Designing a minibinder against a PD(D/E)XK endonuclease domain

The target is a PD(D/E)XK endonuclease domain-containing protein from Chloroflexota, possibly just one domain of it.

Target sequence: MPAHRDSFQLGRRAEDLFAAAARSRGWTVMPAPKEADIHEHWDFEIRKDGYARKVEVKAMKRESRSDERLNPEWVWIEFRNVRGEAGWLFGKANWIAFETADSFLVIDRHDLYQFVRRAVDRAARVESAREAKYKTYTRKGRPDQIAQIRLEDLRKIKKEEWTK

The site spans a helix and neighbouring strands and loops. It is rich in arginine but also offers aromatic rings and acidic groups. The binder has 85 residues and meets it with two helices.

Starting binder: MPSKGSSPKERFKAFLKYYRANKKRMKKLIKAIKKAIKYIGKSIKEGGEESDEDLPEDILMLISAIEELAEILAKLYRKLLGIKQ

Predicted structure:
């Protein structure tokens, strides 16, 4: 299945689950304005005790619905989106929340960038998504640029892990 | 200074509350700025390499960290002056 089919519904579900997890931990949760969602790549502003954070939620990619209890081995990083604009890695979110089967890995976006900058060889370009492990994939004639890193990389750099 | 008066003591308390809430974030932003400067500086000094594909992204990350730090500093400044809480 192409990764983006049903991705709107999966993204909304992950966002709803994240908002609930944040609220249960005492955060107030406010959805982003549409302009910020589109151009700055964050879904929520969450606030607690004078502390505010802009968060981008990344839904778990699944091979099938029956595998929803299994964690993916690989996660996608977006340097450039399908319109050729800077991807969410370069947005204005303070935190990226990656969905796993039972939790969210809450990651500082600058820490993620530092890891990705060292780990991904952006000069190494491959012709298939399957080969794009720590290497970049761009379809011929398309402006996007993406790469995969392991979910376990995120666990090593996470600042927090919030169960669903 | 604006003529609207909170006491100096009240202004300092507001400043401290905001500072305490954000000091760890400010430290992290300063570290991010230092790393971005290092990457950009290394890229420039290693010179004329056509593989400067990361330079625009390093600059975006530098700008991002500076903007966030500046926003925090501006709020600290306004709290201390007693304008816009």
């Amino acid at each position: 299945m192409p990764a983006h089919r049903d991705s709107f519904q999966l993204g909304r579900r992950a966002e709803d689950l994240f908002a609930a997890a944040a609220r249960s931990r005492g955060w107030t949760v406010m959805p982003a304005p549409k302009e910020a969602d589109i151009h700055e790549h964050w879904d929520f502003e969450i606030r607690k005790d004078g502390y505010a954070r802009k968060v981008e939620v990344k839904a778990m990619k699944r091979e099938s619905r029956s595998d929803e209890r299994l964690n993916p081995e690989w996660v996608w990083i977006e340097f450039r989106n399908v319109r050729g604009e800077a991807g969410w890695l370069f947005g204005k979110a303070n935190w990226i929340a990656f969905e796993t089967a039972d939790s969210f890995l809450v990651i500082d976006r600058h820490d993620l960038y530092q890891f990705v900058r060292r780990a991904v060889d952006r000069a190494a370009r491959v012709e298939s998504a399957r080969e794009a492990k720590y290497k970049t994939y761009t379809r011929k004639g398309r402006p996007d640029q993406i790469a995969q890193i392991r979910l376990e990389d995120l666990r090593k750099i996470k600042k927090e892990e919030w169960t669903k | 200074m604006p003529s609207k008066g909170s006491s100096p003591k009240e202004r300092f308390k507001a400043f401290l509350k905001y500072y305490r809430a954000n000091k760890k974030r400010m430290k992290k932003l300063i570290k991010a700025i230092k790393k971005a400067i290092k990457y950009i500086g290394k890229s420039i000094k290693e010179g004329g390499e056509e593989s400067d594909e990361d330079l625009p992204e390093d600059i975006l990350m530098l700008i991002s960290a500076i903007e966030e730090l500046a926003e925090i500093l501006a709020k600290l400044y306004r709290k201390l002056l007693g304008i816009k809480q």

All structures and outcomes here are computed; none comes from an assay. Each candidate carries mutations in the binder and is compared with the reference, the best design so far.

Candidate 1. Introduced together, alanine 36 to leucine and tyrosine 39 to glutamine are a predicted improvement for binding. Both lie in the first helix. Leucine grazes target Tyr113 and Gln114, where alanine had no steady contact. Glutamine keeps tyrosine's packing against target Arg117 and adds a hydrogen bond to Gln114. Either may help, and the pair becomes the reference.

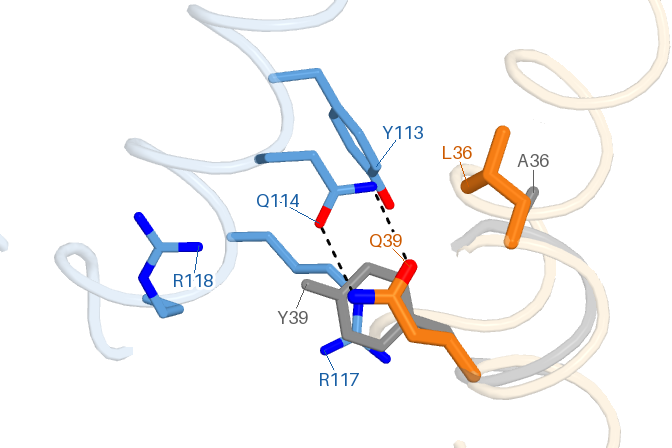
Tyrosine 39 to glutamine and alanine 36 to leucine near target Tyr113, Gln114, Arg117 and Arg118, with old side chains gray, new ones orange and target residues blue. In every panel, a dashed line is a polar contact in that particular model; a bond that most other predictions lack is treated as absent in the text.

Candidate 2. For aspartate 54 to glutamate with serine 64 to alanine, both in the second helix, predicted binding is flat. The longer acid keeps the packing and salt bridge with target Arg117. Alanine gives up serine's hydrogen bond to target Arg109, so that bond may be dispensable, although a new salt bridge from binder Glu53 to target Arg122 could compensate. The reference stays.

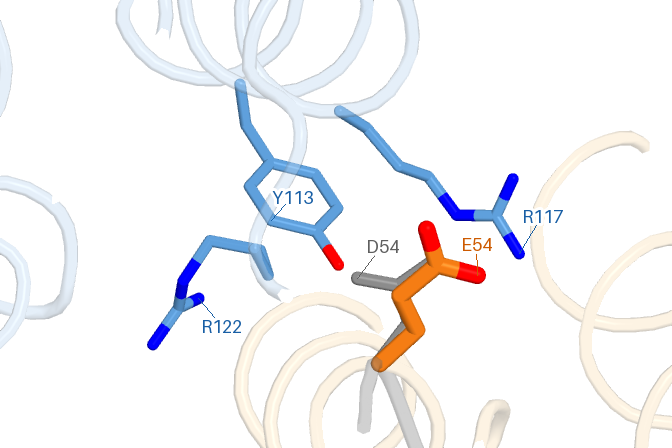
Aspartate 54 to glutamate near target Tyr113, Arg117 and Arg122.

Candidate 3. After asparagine 22 to tyrosine, leucine 36 to valine and aspartate 54 to glutamine, the modelled interface is plausibly far less stable. No reliable pose emerges, so only the old contacts can guide us. Asn22 hydrogen-bonded to the backbone of target Gly50, and Asp54 paired with target Arg117. Added bulk at the first or lost charge at the second could be responsible.

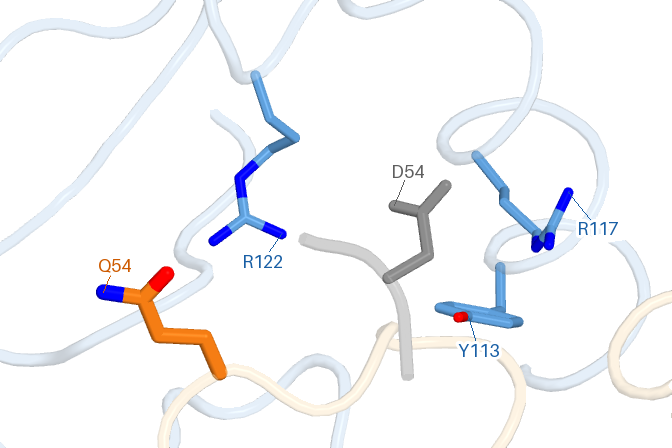
Aspartate 54 to glutamine, overlaid on the reference pose, near target Tyr113, Arg117 and Arg122.

Candidate 4. Leucine 36 to tryptophan, glutamine 39 to lysine and glutamate 71 to isoleucine together are a large predicted loss, with no dependable placement. Tryptophan may crowd target Tyr113 and Gln114, while lysine would bring positive charge beside target Arg117. Glu71 only brushed target Lys54.

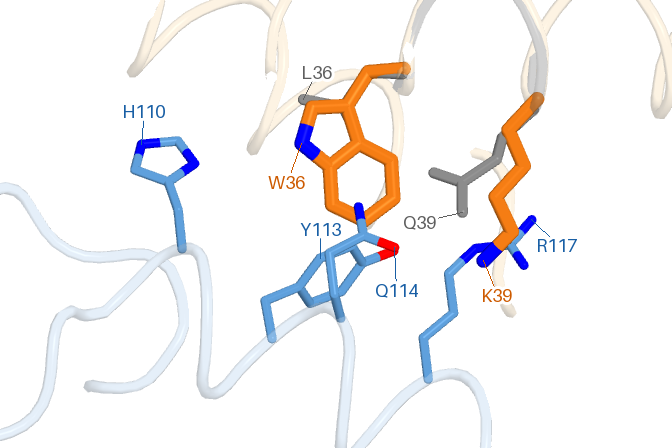
Glutamine 39 to lysine and leucine 36 to tryptophan, overlaid on the reference pose, near target His110, Tyr113, Gln114 and Arg117.

Candidate 5. Between the reference and a variant with asparagine 22 to histidine, lysine 28 to glycine and glutamine 39 to asparagine, the better predicted binder is plainly the reference. Histidine trades the hydrogen bond to target Gly50 for packing on Tyr51. Glycine forfeits lysine's contact with target Asp108 and its salt bridge to Asp111. The shorter asparagine still meets target Arg117 but loses the bond to Gln114. These losses probably outweigh a new salt bridge from binder Glu68 to target Arg53.

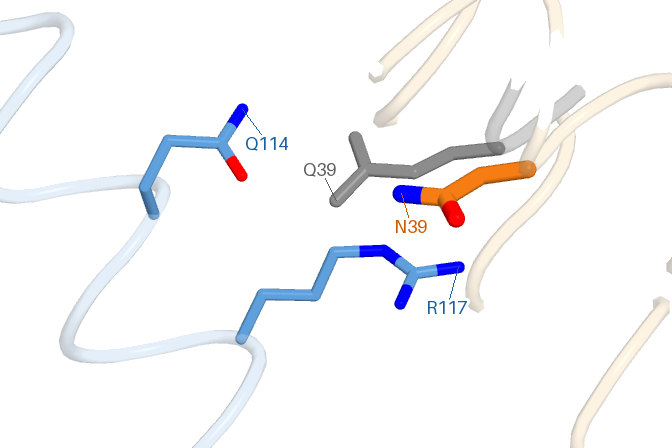
Glutamine 39 to asparagine near target Gln114 and Arg117.

Candidate 6. With arginine 25 to tyrosine, glutamate 57 to glutamine and isoleucine 83 to leucine, predicted affinity is up. Arg25, in the first helix, paired with target Asp108 but sat close to the like charge of Arg53. Tyrosine packs on Arg53 without that repulsion and hydrogen-bonds to target Asn94, a plausible source of the gain. Gln57 stays against target Phe90 and Tyr113, exchanging a salt bridge to Arg122 for a hydrogen bond. Position 83 makes no steady contact. All three carry forward.

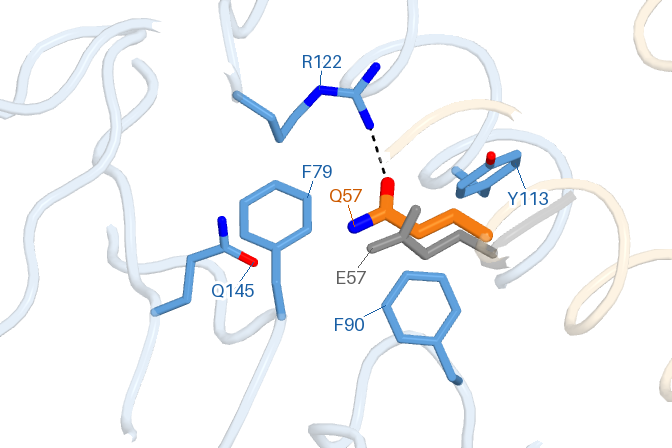
Glutamate 57 to glutamine near target Phe79, Phe90, Tyr113, Arg122 and Gln145.

Candidate 7. Introduced into this binder, asparagine 22 to glycine and glutamate 53 to methionine are a major predicted setback, leaving the pose uncertain. Asn22 now packs on target Tyr51 and hydrogen-bonds to Arg53, which a glycine cannot do through a side chain. Glu53 only skims target Arg80 and Gln145, but its charge may suit these basic surroundings.

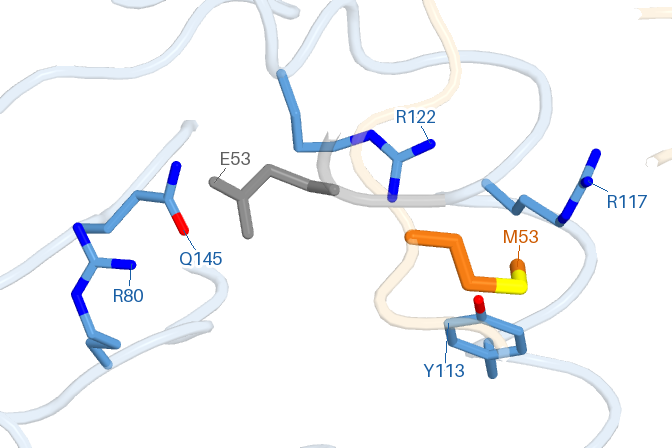
Glutamate 53 to methionine, overlaid on the reference pose, near target Arg80, Tyr113, Arg117, Arg122 and Gln145.

Candidate 8. For aspartate 58 to phenylalanine with lysine 75 to histidine, predicted binding is sharply down, and no trustworthy complex forms. Asp58, in the second helix, hydrogen-bonds to target Tyr113 and forms a salt bridge with Arg117. A phenyl ring can do neither. Since Lys75 has no steady contact, position 58 is the likelier cause.

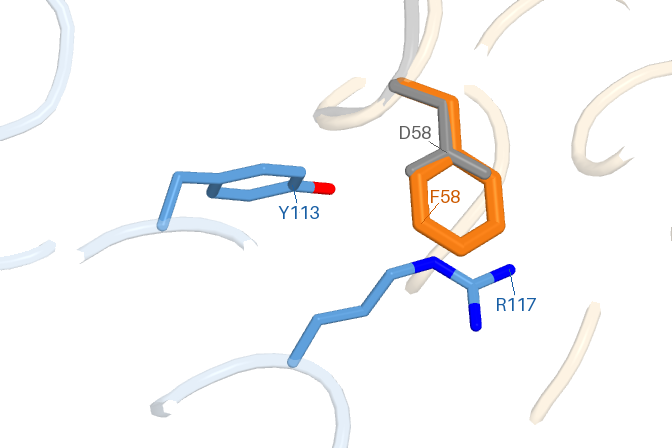
Aspartate 58 to phenylalanine, overlaid on the reference pose, near target Tyr113 and Arg117.

Candidate 9. After lysine 28 to leucine and glutamine 57 to glutamate, the modelled interface is plausibly much less stable, with no settled pose. Earlier references accommodated Glu57, so suspicion falls on Leu28, which would put a hydrocarbon where lysine complements target Asp108 and Asp111.

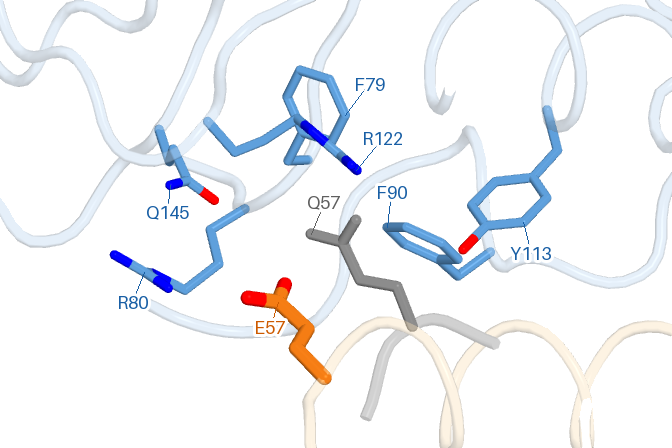
Glutamine 57 to glutamate, overlaid on the reference pose, near target Phe79, Arg80, Phe90, Tyr113, Arg122 and Gln145.

Candidate 10. Tyrosine 25 to arginine with glutamine 39 to glutamate is a heavy predicted loss, and the placement becomes unreliable. Arginine could restore the repulsion with target Arg53, though earlier designs tolerated it. Glutamate lacks glutamine's ability to donate a hydrogen bond to target Gln114, which may matter despite the attraction of nearby Arg117.

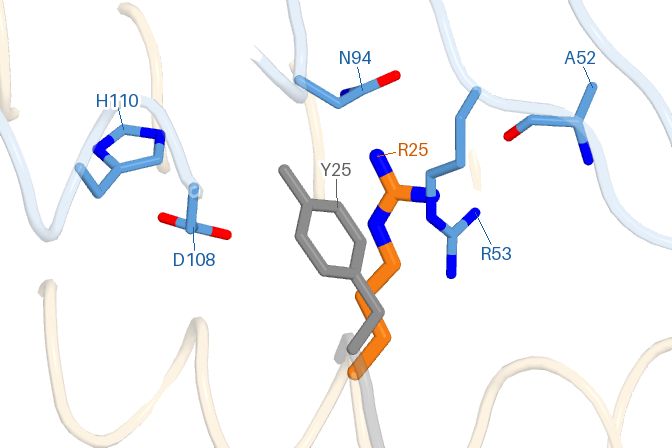
Tyrosine 25 to arginine, overlaid on the reference pose, near target Ala52, Arg53, Asn94, Asp108 and His110.

Candidate 11. Between the reference and a variant with leucine 36 to lysine, glutamate 53 to arginine and leucine 60 to isoleucine, the better predicted binder is the reference by far. The variant finds no convincing pose. Leu36 packed on target Tyr113 and Leu60 on Phe90. Besides altering both, the mutations add positive charge facing an arginine-rich surface, which is probably unfavorable.

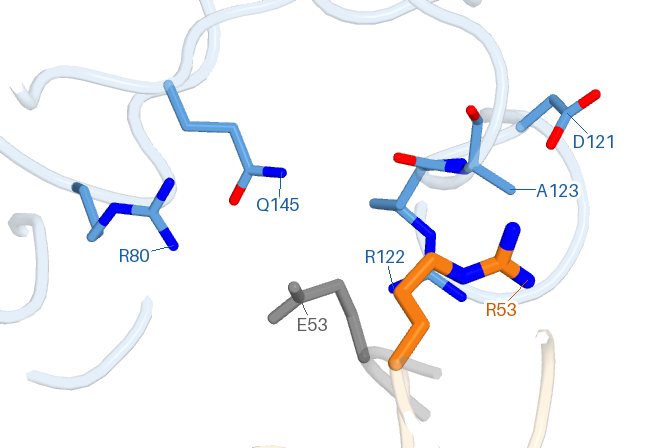
Glutamate 53 to arginine, overlaid on the reference pose, near target Arg80, Asp121, Arg122, Ala123 and Gln145.

Candidate 12. With leucine 60 to tyrosine and serine 64 to isoleucine, predicted affinity is plainly down. Tyrosine still packs on target Phe90. Isoleucine loses the hydrogen bond to target Arg109 and makes only glancing contacts, while binder Glu68 loses its bond to target Asn94. Because alanine was tolerated at position 64, added bulk is a likelier explanation than the missing hydroxyl.

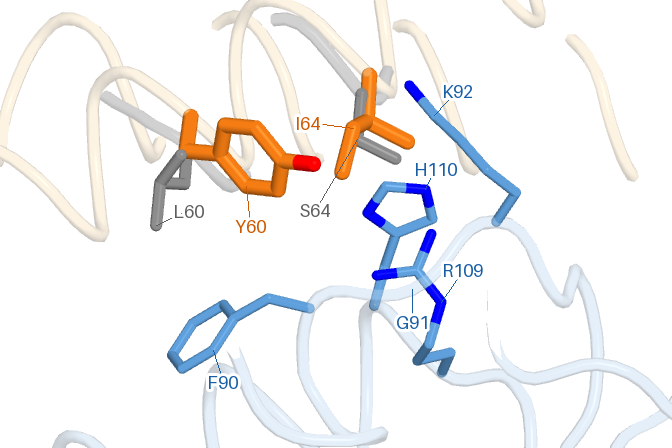
Serine 64 to isoleucine and leucine 60 to tyrosine near target Phe90, Gly91, Lys92, Arg109 and His110.

Candidate 13. Introduced together, methionine 1 to proline, lysine 28 to leucine and glutamine 57 to glutamate are a severe predicted setback. The pose is unresolved, as in candidate 9. The one addition, at a loop position with no steady target contact, does not rescue that pair.

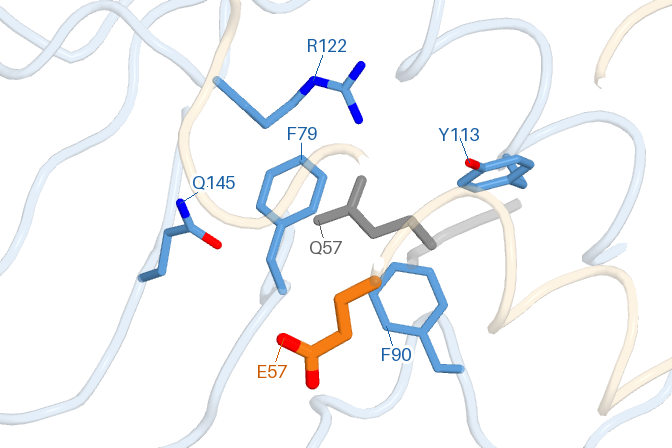
Glutamine 57 to glutamate, overlaid on the reference pose, near target Phe79, Phe90, Tyr113, Arg122 and Gln145.

Candidate 14. For glutamine 39 to glutamate, aspartate 58 to glycine and serine 64 to histidine, predicted binding is far down, without a credible pose. Glycine removes the acid that engaged target Tyr113 and Arg117 and may loosen the helix. Histidine adds bulk beside target Arg109, and Glu39 again alters the partner of target Gln114. Their effects cannot be separated.

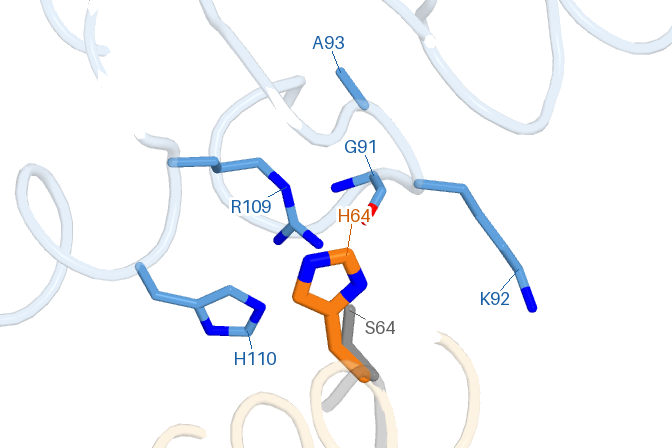
Serine 64 to histidine, overlaid on the reference pose, near target Gly91, Lys92, Ala93, Arg109 and His110.

Candidate 15. After alanine 21 to glycine, glutamate 50 to isoleucine and glutamine 57 to aspartate, the modelled interface is plausibly more stable. Aspartate keeps the packing on target Phe90 and Tyr113 and replaces one hydrogen bond with salt bridges to both Arg80 and Arg122, suggesting that a short acid fits well. Gly21 trades alanine's contact with target Tyr51 for a backbone hydrogen bond to Arg53. In the loop, Ile50 loses glutamate's faint contact with target Arg117. The three jointly become the reference.

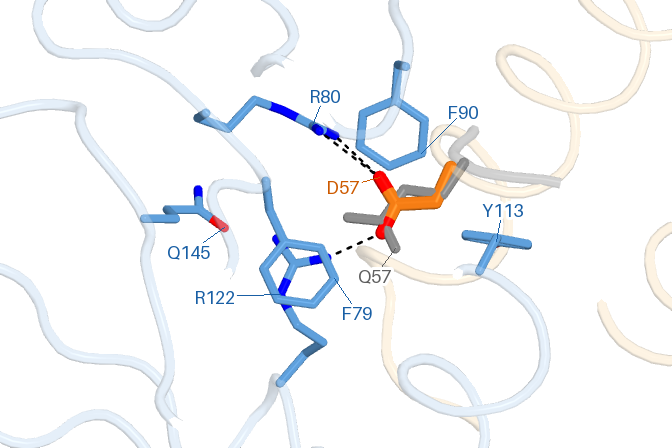
Glutamine 57 to aspartate near target Phe79, Arg80, Phe90, Tyr113, Arg122 and Gln145.

Candidate 16. Methionine 1 to proline, serine 3 to threonine and lysine 28 to leucine together are a large predicted loss, with no secure placement. Neither loop residue had a steady target contact, which points to the lost salt bridge between Lys28 and target Asp111.

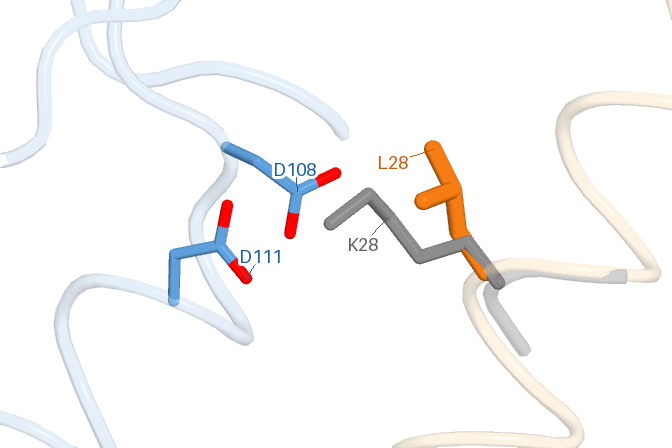
Lysine 28 to leucine, overlaid on the reference pose, near target Asp108 and Asp111.

Candidate 17. Between the reference and a variant with lysine 28 to leucine and isoleucine 33 to arginine, the reference is predicted to bind far better. The variant's pose is undetermined. Ile33 has no steady target contact, though arginine there could disturb the binder's fold. Leu28 is never tested alone, but every candidate carrying it fares very poorly.

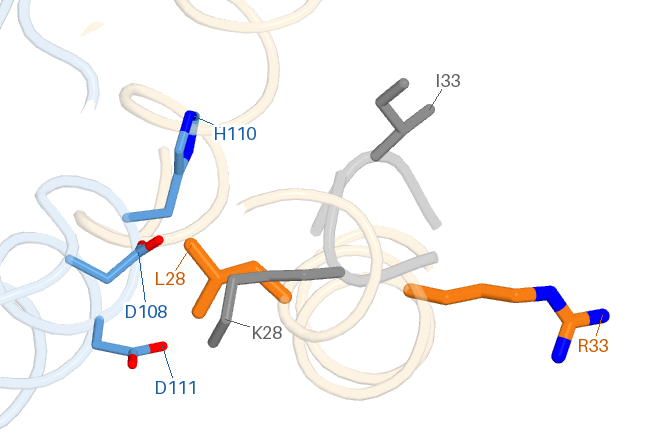
Lysine 28 to leucine and isoleucine 33 to arginine, overlaid on the reference pose, near target Asp108, His110 and Asp111.

The best design is candidate 15, which also inherits the mutations of candidates 1 and 6. Its interface is modelled with confidence, and it is predicted to bind far better than the start.

Final binder: MPSKGSSPKERFKAFLKYYRGNKKYMKKLIKAIKKLIKQIGKSIKEGGEISDEDLPDDILMLISAIEELAEILAKLYRKLLGLKQ

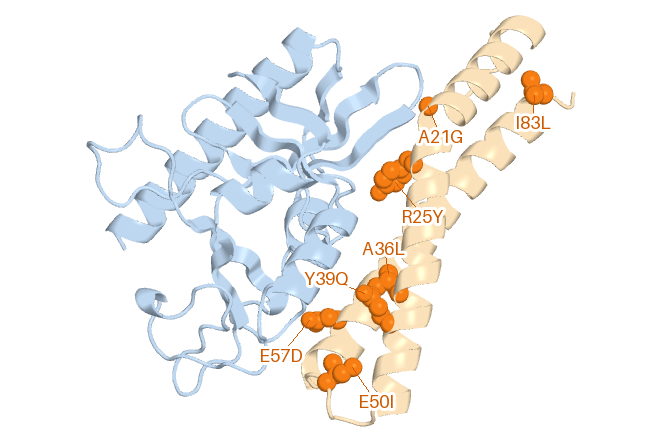
The final complex, with the target pale blue, the binder pale orange and side chains that differ from the start as orange spheres.

What does this target want? Since mutations came in groups, preferences at single positions are inferences. On the binder's second helix, the predictions favor acids facing target arginines: Asp57 for Arg80 and Arg122, Asp58 for Arg117 and the neighbouring Tyr113, and Glu53 for Arg125, with either acid at position 54. Binder Glu67, Glu68 and Glu71 pair with target Lys92, Arg109 and Lys54. Binder Leu60 and Met61 cover target Phe90, and position 64 seems best kept small.

On the first helix, the predictions favor Gly21, Asn22 and Tyr25 around target Arg53, lysine at position 28 for target Asp111, leucine at 36 against target Tyr113, and a neutral glutamine at 39 to reach target Gln114. They argue against adding positive charge near the target's arginines, removing the charges at binder positions 28 and 58, or placing large side chains at 36 and 64.